# Shaping a nanobody against a nuclear transport factor 2 family protein

The surface this nanobody covers is a patchwork of strands, helices and loops, where aromatic and aliphatic side chains lie among charged and polar ones. It belongs to a nuclear transport factor 2 family protein from Bacillaceae, possibly a single domain of it. All structures here are computed, and every effect on binding reflects a model's assessment of the interface rather than a measurement.

Target sequence: MDTIQEVLDQYYKSWNEGFKSKNGDDIRKYLSKSFIGFWGNSNLNHPEQYDYHYDINAVLQQYDENTEMTLEPLSITERNNGDEHIILGTKVSIINGSPAYAKCMFIWRREENNWKLLREFIEIEK

Starting nanobody: QVQLQESGGGLVQAGGSLRLSCAASGTIFSDNNVGWYRQAPGKERELVASILFTGITNYADSVKGRFTISRDNAKNTVYLQMNSLKPEDTAVYYCAVLRGVPGGGSGGLSYWGQGTQVTVSS

Predicted starting complex, target first:
Amino acid sequence: MDTIQEVLDQYYKSWNEGFKSKNGDDIRKYLSKSFIGFWGNSNLNHPEQYDYHYDINAVLQQYDENTEMTLEPLSITERNNGDEHIILGTKVSIINGSPAYAKCMFIWRREENNWKLLREFIEIEK
Amino acid sequence: QVQLQESGGGLVQAGGSLRLSCAASGTIFSDNNVGWYRQAPGKERELVASILFTGITNYADSVKGRFTISRDNAKNTVYLQMNSLKPEDTAVYYCAVLRGVPGGGSGGLSYWGQGTQVTVSS
């Protein structure tokens, strides 16, 4: 079983390869079937909500093939007897050579012998 | 309720220019990725230009250097300036609000306008 750090690296690699291929199948493998995500910006009244079935390909098509993402973790904490990790961090996306930042919270959960992304909150910095 | 209204289409001779506009209510364009798409008869709809929530712009290879997308946040309006028009640019042009961020979700809901016809005569 991979560590949470190994899974995070693999997950962002799958996104970075997805921006080139425009195919999100490898990305979806990391999502829990119970996944729920949110994103918003400094006006948080109406965040966008999405679930396991979201159209990852449509997101990939909005960005050019040179788009790259990394996560700079601030903290990784455990809960539920080590079955879950709560991750706070800054996501950095390089889009056409320019950085975009988001403050993020993620929950990854052990499901069988795999880490799955259960929850995400992405706050876009403007 | 999101509503998008395109305008500015019409008939123009090859080499001419048009400026398309898309005004929105019920959403804020500066908070979203916004795209112009076109669909010619017998062809699939294609992305022509987009402006991301960051302000970064993207263009299809077929229109680079000729088309410019821009956004006026005070009017909540996105424009497509189309210069050096060619007969192959003839299509119905649609604006759309595209939802999604890098590494995050798309609400599978895109909001589309009804389209505006652009016809370029030879």

Residues are numbered sequentially along each chain, without an antibody numbering scheme. Target residues are labelled as such, and all others belong to the nanobody, whose binding loops are CDR1, CDR2 and CDR3. Each variant is made from, and compared with, the current lead, initially the starting nanobody.

## 1. S30→G + F53→R + R99→M + V101→I

With changes in all three loops, this variant is predicted to bind much more weakly. In the lead, S30 grazes target K126, F53 rests on target I124, R99 forms a salt bridge with target E48, and V101 nestles against target W39, I122 and I124. The variant has no reliable placement. Removing a charge pair while disturbing hydrophobic contacts could explain this, but no single change can be blamed.

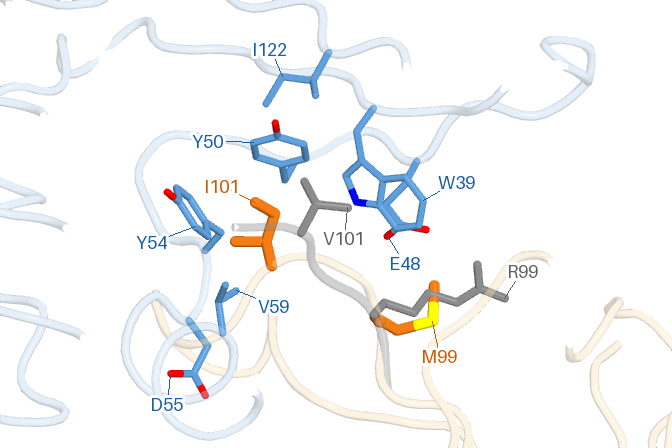
V101→I and R99→M are laid onto the earlier design's pose near target W39, E48 and I122, with old side chains gray, new ones orange and target residues blue. These views use one predicted model apiece and draw its polar contacts as dashes; the description keeps to bonds found in a majority of the models.

## 2. F53→I + P102→R + G103→W + G105→W

Predicted binding is far weaker after these CDR2 and CDR3 changes. P102 originally lies against target Y63 and S93, G103 skims target W15 and F19, and the G105 backbone hydrogen-bonds to target Y50. The model cannot settle on a pose. The bulky replacements may crowd the loop, although the loss of the F53 ring could also contribute.

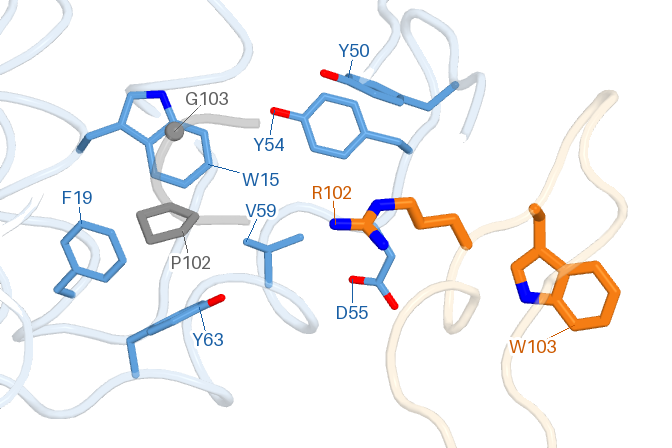
P102→R and G103→W are overlaid on the earlier design's pose beside target W15, F19 and Y63.

## 3. N58→K

This CDR2 variant is predicted to bind more tightly and becomes the current lead. N58 only brushes target Q62, D64 and N96, and lysine likewise only brushes target Q61. Elsewhere, F53 gains contact with target I95 while L98 leaves target Q62. A positive charge may suit this acidic target, but the contacts offer no clear explanation.

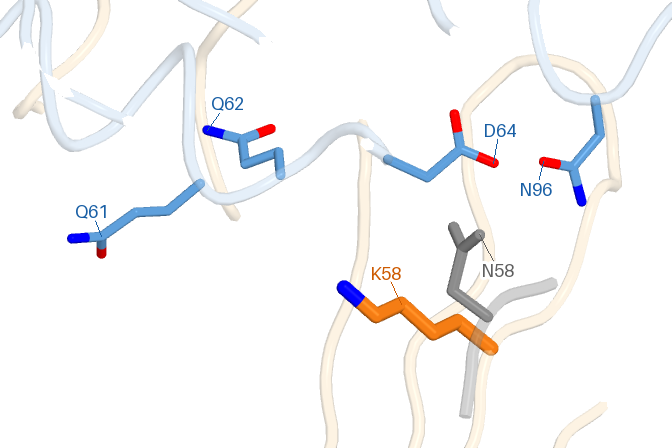
N58→K is shown with target Q61, Q62, D64 and N96.

## 4. L52→A + T54→Q + G105→V + G107→H

Altering CDR2 and CDR3 together makes predicted binding much weaker. In the lead, L52 leans on target Y63, T54 lies at the edge of target I95, and G105 and G107 make backbone hydrogen bonds to target Y50 and D55, respectively. No dependable pose emerges. Alanine offers less hydrophobic surface, and replacing glycines restricts the backbone, so either could be responsible.

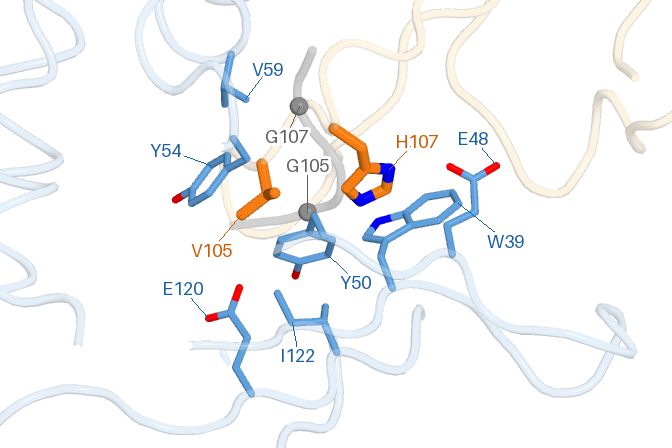
G105→V and G107→H are shown near target W39, Y50 and Y54.

## 5. F53→D

On its own, this CDR2 change gives a variant predicted to bind far more weakly. The phenylalanine ring sits among target Y63, I95, A100 and I124, whereas the aspartate variant cannot be placed with confidence. This largely nonpolar patch probably rewards a large hydrophobic group and offers a carboxylate little compensation for shedding water.

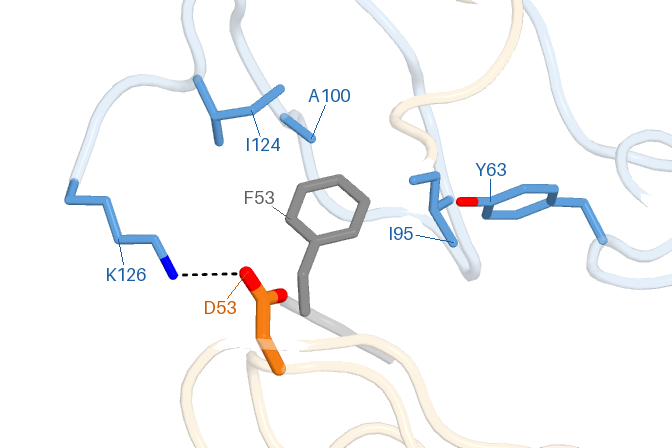
F53→D is shown among target Y63, I95, A100 and I124.

## 6. R99→Y

Predicted binding is much weaker with tyrosine at this CDR3 position. Like arginine, it lies against target W39 and E48 and keeps a backbone hydrogen bond to target Q62. However, the salt bridge to target E48 disappears, and F53 loses contact with target Y63. Because the local packing survives, the missing charge is the likeliest cause.

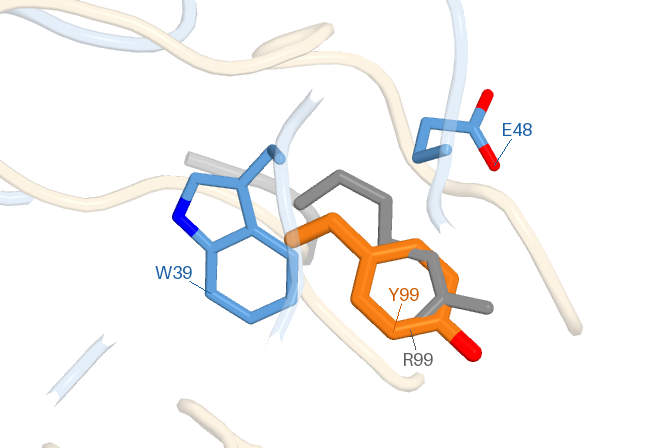
R99→Y is shown beside target W39 and E48.

## 7. G108→S

The serine variant is predicted to bind more tightly, and it takes over as the current lead, retaining K58. Glycine at this CDR3 position scarcely reaches target D55 and A58, while serine settles against target Y54 and D55. L98 regains target Q62, and V101 gains a backbone hydrogen bond to target Y63, though G105 loses its bond to target Y50. A small side chain may fill spare room and steady the loop.

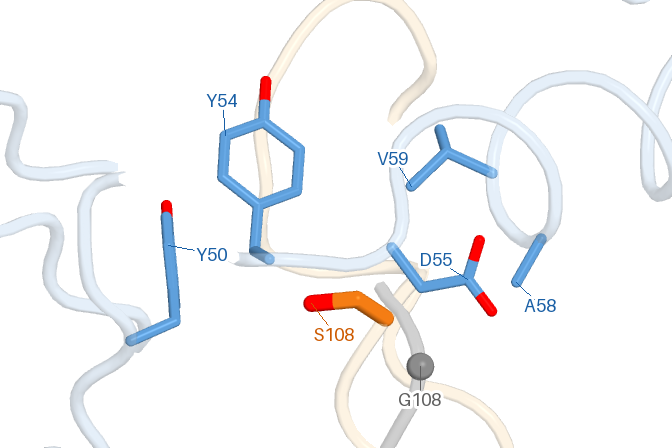
G108→S is shown near target Y54, D55 and A58.

## 8. I28→L + P102→L + G103→Y + L109→V

These changes in CDR1 and CDR3 leave predicted binding far weaker. The pose shifts. Leucine at 102 keeps proline's contacts with target Y63, S93 and I95, but loses target F19, T67 and M69 and the backbone bond to target K91. Y103 gives up glycine's bond to that same lysine and meets target I124. V109 loses target Y50, while L28 merely grazes target N43. Together, the changes seem to unseat the CDR3 tip.

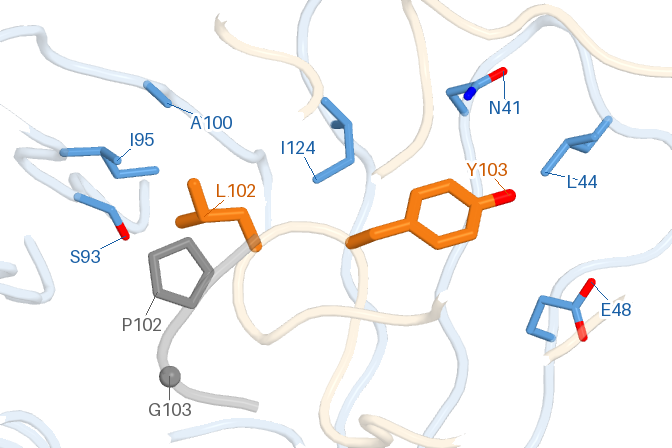
P102→L and G103→Y are shown with target S93, I95 and I124.

## 9. S106→L

With leucine at this CDR3 site, the nanobody is predicted to bind much more weakly. Serine touches target W39 and bonds through its backbone to target Y50, but leucine makes only glancing contacts. V101 and P102 also lose some of theirs. The larger side chain probably fits poorly and displaces the neighbouring loop.

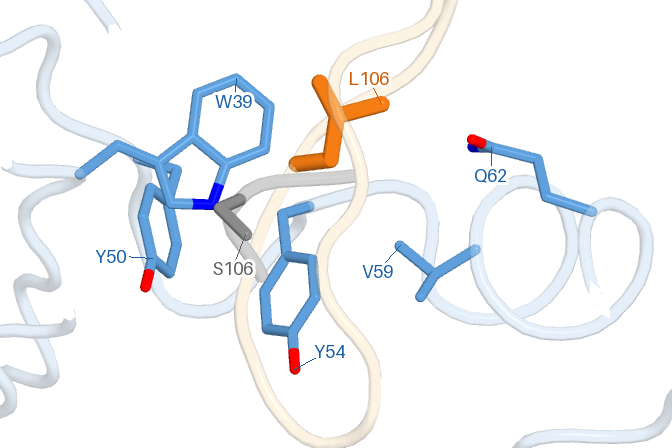
S106→L is shown near target W39, Y50 and Y54.

## 10. L109→F

Predicted binding is far weaker after this single CDR3 change. Leucine rests against target Y50, whereas phenylalanine finds no stable partner. Contacts shuffle elsewhere, with F53 regaining target Y63 and P102 losing target M69. In this loop context, the ring apparently cannot take over leucine's role.

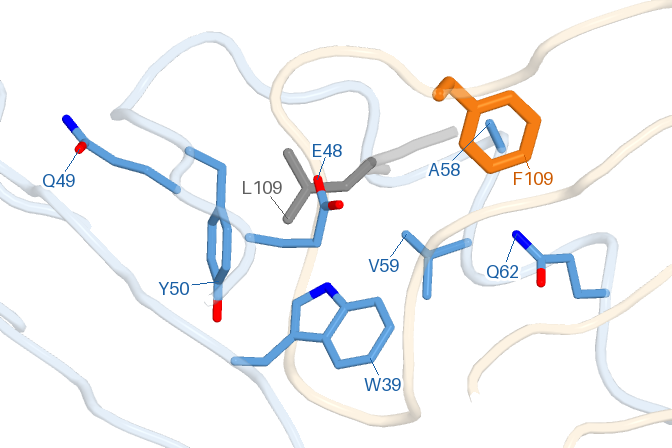
L109→F is shown with target Y50, A58, V59 and Q62.

## 11. P102→V

This CDR3 variant is predicted to bind much more weakly. Valine preserves most of proline's contacts, including target F19, Y63, M69, S93 and I95 and the backbone bond to target K91, but misses target T67. V101 and G105 lose backbone bonds to target Y63 and E120, respectively. The local loss seems too small to explain the result, suggesting that proline's ring also holds the loop in shape.

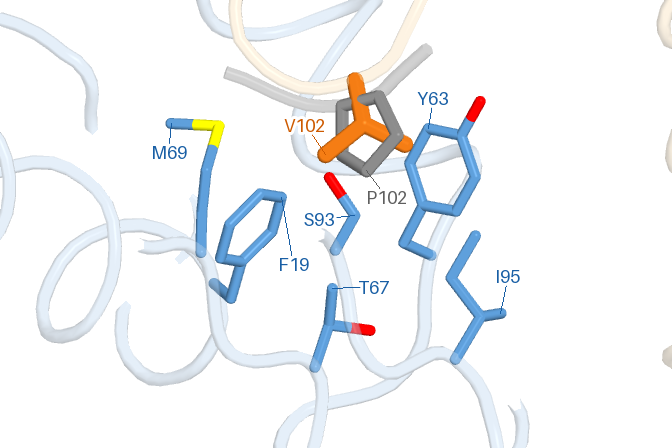
P102→V is shown among target F19, Y63, T67, M69 and I95.

## 12. I56→Y

Predicted binding is about the same with this CDR2 change, and the current lead stays. Isoleucine contacts target I95 and N96, while tyrosine keeps only the asparagine. The position appears to tolerate either side chain.

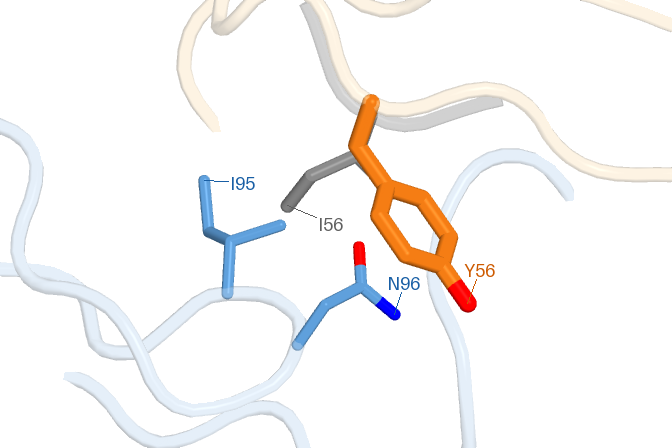
I56→Y is shown beside target I95 and N96.

## 13. V101→F + G103→P + G104→S + L109→N

Rebuilding CDR3 this way yields a variant predicted to bind far more weakly. The pose moves, and F101 trades target A102 and I122 for target Y63 and S93. P103 reaches target W15 and Y54, its backbone bonding to target Y50 instead of K91. S104, like the glycine before it, makes only light contact, and N109 loosens the hold on target Y50. The unchanged P102 loses target F19 and Y63, so the new contacts may come at the cost of a well-seated tip.

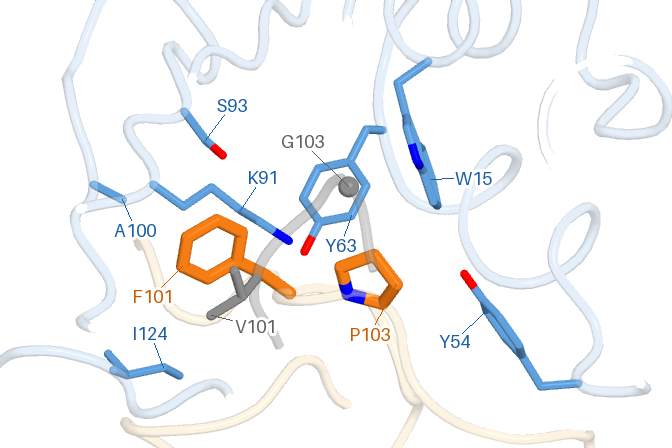
V101→F and G103→P are shown near target W15, Y54, Y63 and I124.

## 14. N32→Y + I56→Y + G107→N + L109→F

Predicted binding is stronger with this combination across the three loops, and the whole set passes into the current lead. Where N32 only skims target W39, tyrosine lies against target W39, L44 and E48 and hydrogen-bonds to the glutamate. N107 exchanges glycine's backbone bond to target Q62 for bonds to the backbone of target Q49 and D51, and rests on target Y50. F109 leaves that tyrosine for target A58, V59 and Q62, while Y56 again contacts target N96.

Alone, I56→Y is neutral and L109→F is strongly unfavourable in the predictions. One plausible reading is that N107 takes over target Y50 and rearranges the loop, letting the phenylalanine reach the helix. The contributions of Y32 and N107 cannot be separated.

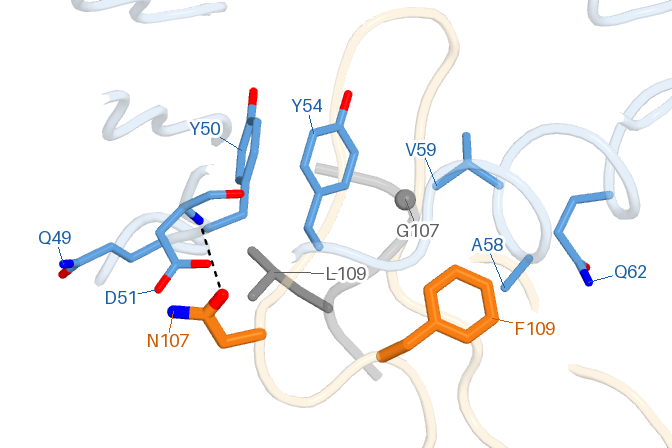
L109→F and G107→N are shown with target Q49, Y50, D51, A58, V59 and Q62.

## 15. S30→L + D31→E + S106→Q + F109→V

After these CDR1 and CDR3 changes, the nanobody is predicted to bind much more weakly. In the lead, the S30 backbone bonds to target K126, and D31 forms a salt bridge with it while hydrogen-bonding to target N41. S106 bonds to target E48, and F109 covers the helix. The variant has no trustworthy pose. Longer side chains may misalign the polar contacts, and valine may fall short of the helix.

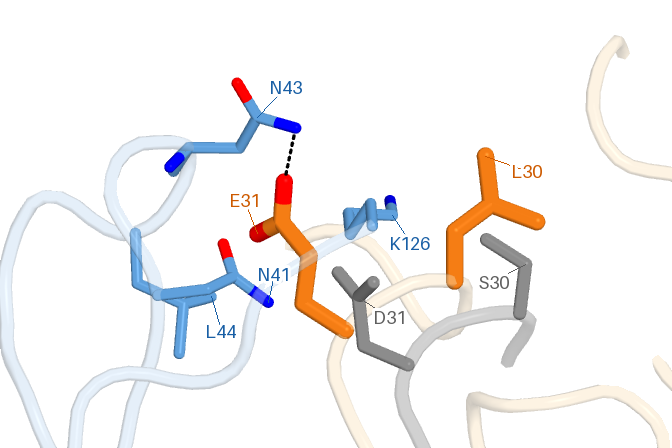
D31→E and S30→L are shown near target N41, L44 and K126.

## 16. P102→T

Threonine in this CDR3 position makes predicted binding far weaker. The backbone bond to target K91 remains, but proline's contacts with target Y63, M69, S93 and I95 all disappear. A hydroxyl probably suits this mostly hydrophobic recess poorly and, like valine, threonine lacks proline's constraint on the backbone.

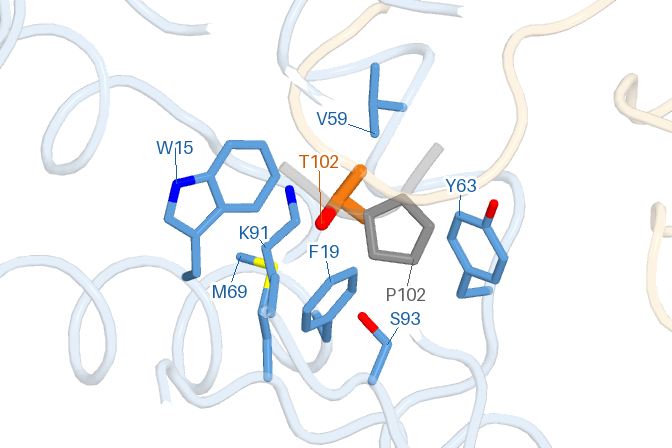
P102→T is shown with target Y63, M69, K91 and S93.

## What this target wants from a binder

The best design is variant 14, which carries N32→Y + I56→Y + N58→K + G107→N + G108→S + L109→F. It is predicted to bind much more tightly than the starting nanobody, with a confidently modelled interface.

Final nanobody: QVQLQESGGGLVQAGGSLRLSCAASGTIFSDYNVGWYRQAPGKERELVASILFTGYTKYADSVKGRFTISRDNAKNTVYLQMNSLKPEDTAVYYCAVLRGVPGGGSNSFSYWGQGTQVTVSS

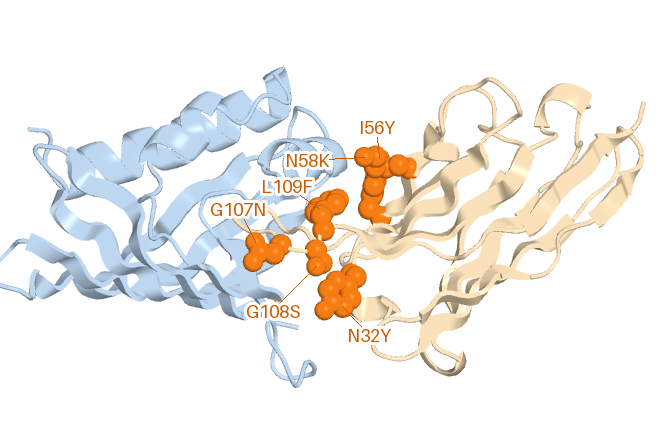
The whole final complex is shown with the target pale blue, the binder pale orange and side chains that differ from the start as orange spheres.

The predictions favor a hydrophobic centre, with F53 against target Y63, I95 and I124, V101 against target W39 and I124, and P102 against target Y63, M69, S93 and I95. Around it, they favor a positive R99 paired with target E48 and a small, polar S106. Single changes support the choices at 53, 99, 102 and 106, as well as lysine at 58 and serine at 108. Position 56 accepts isoleucine or tyrosine.

Y32, N107 and F109 are favored as a group, covering target W39 and E48, the strand around target Y50, and the helix at target A58 to Q62. The case for keeping V101, the glycines at 103 to 105, and D31 opposite target K126 rests on modelled contacts and combined changes, so it is less certain.

The predictions argue against an acidic residue at 53, losing the charge at 99, replacing proline at 102, crowding the CDR3 tip, and introducing phenylalanine at 109 without its accompanying changes.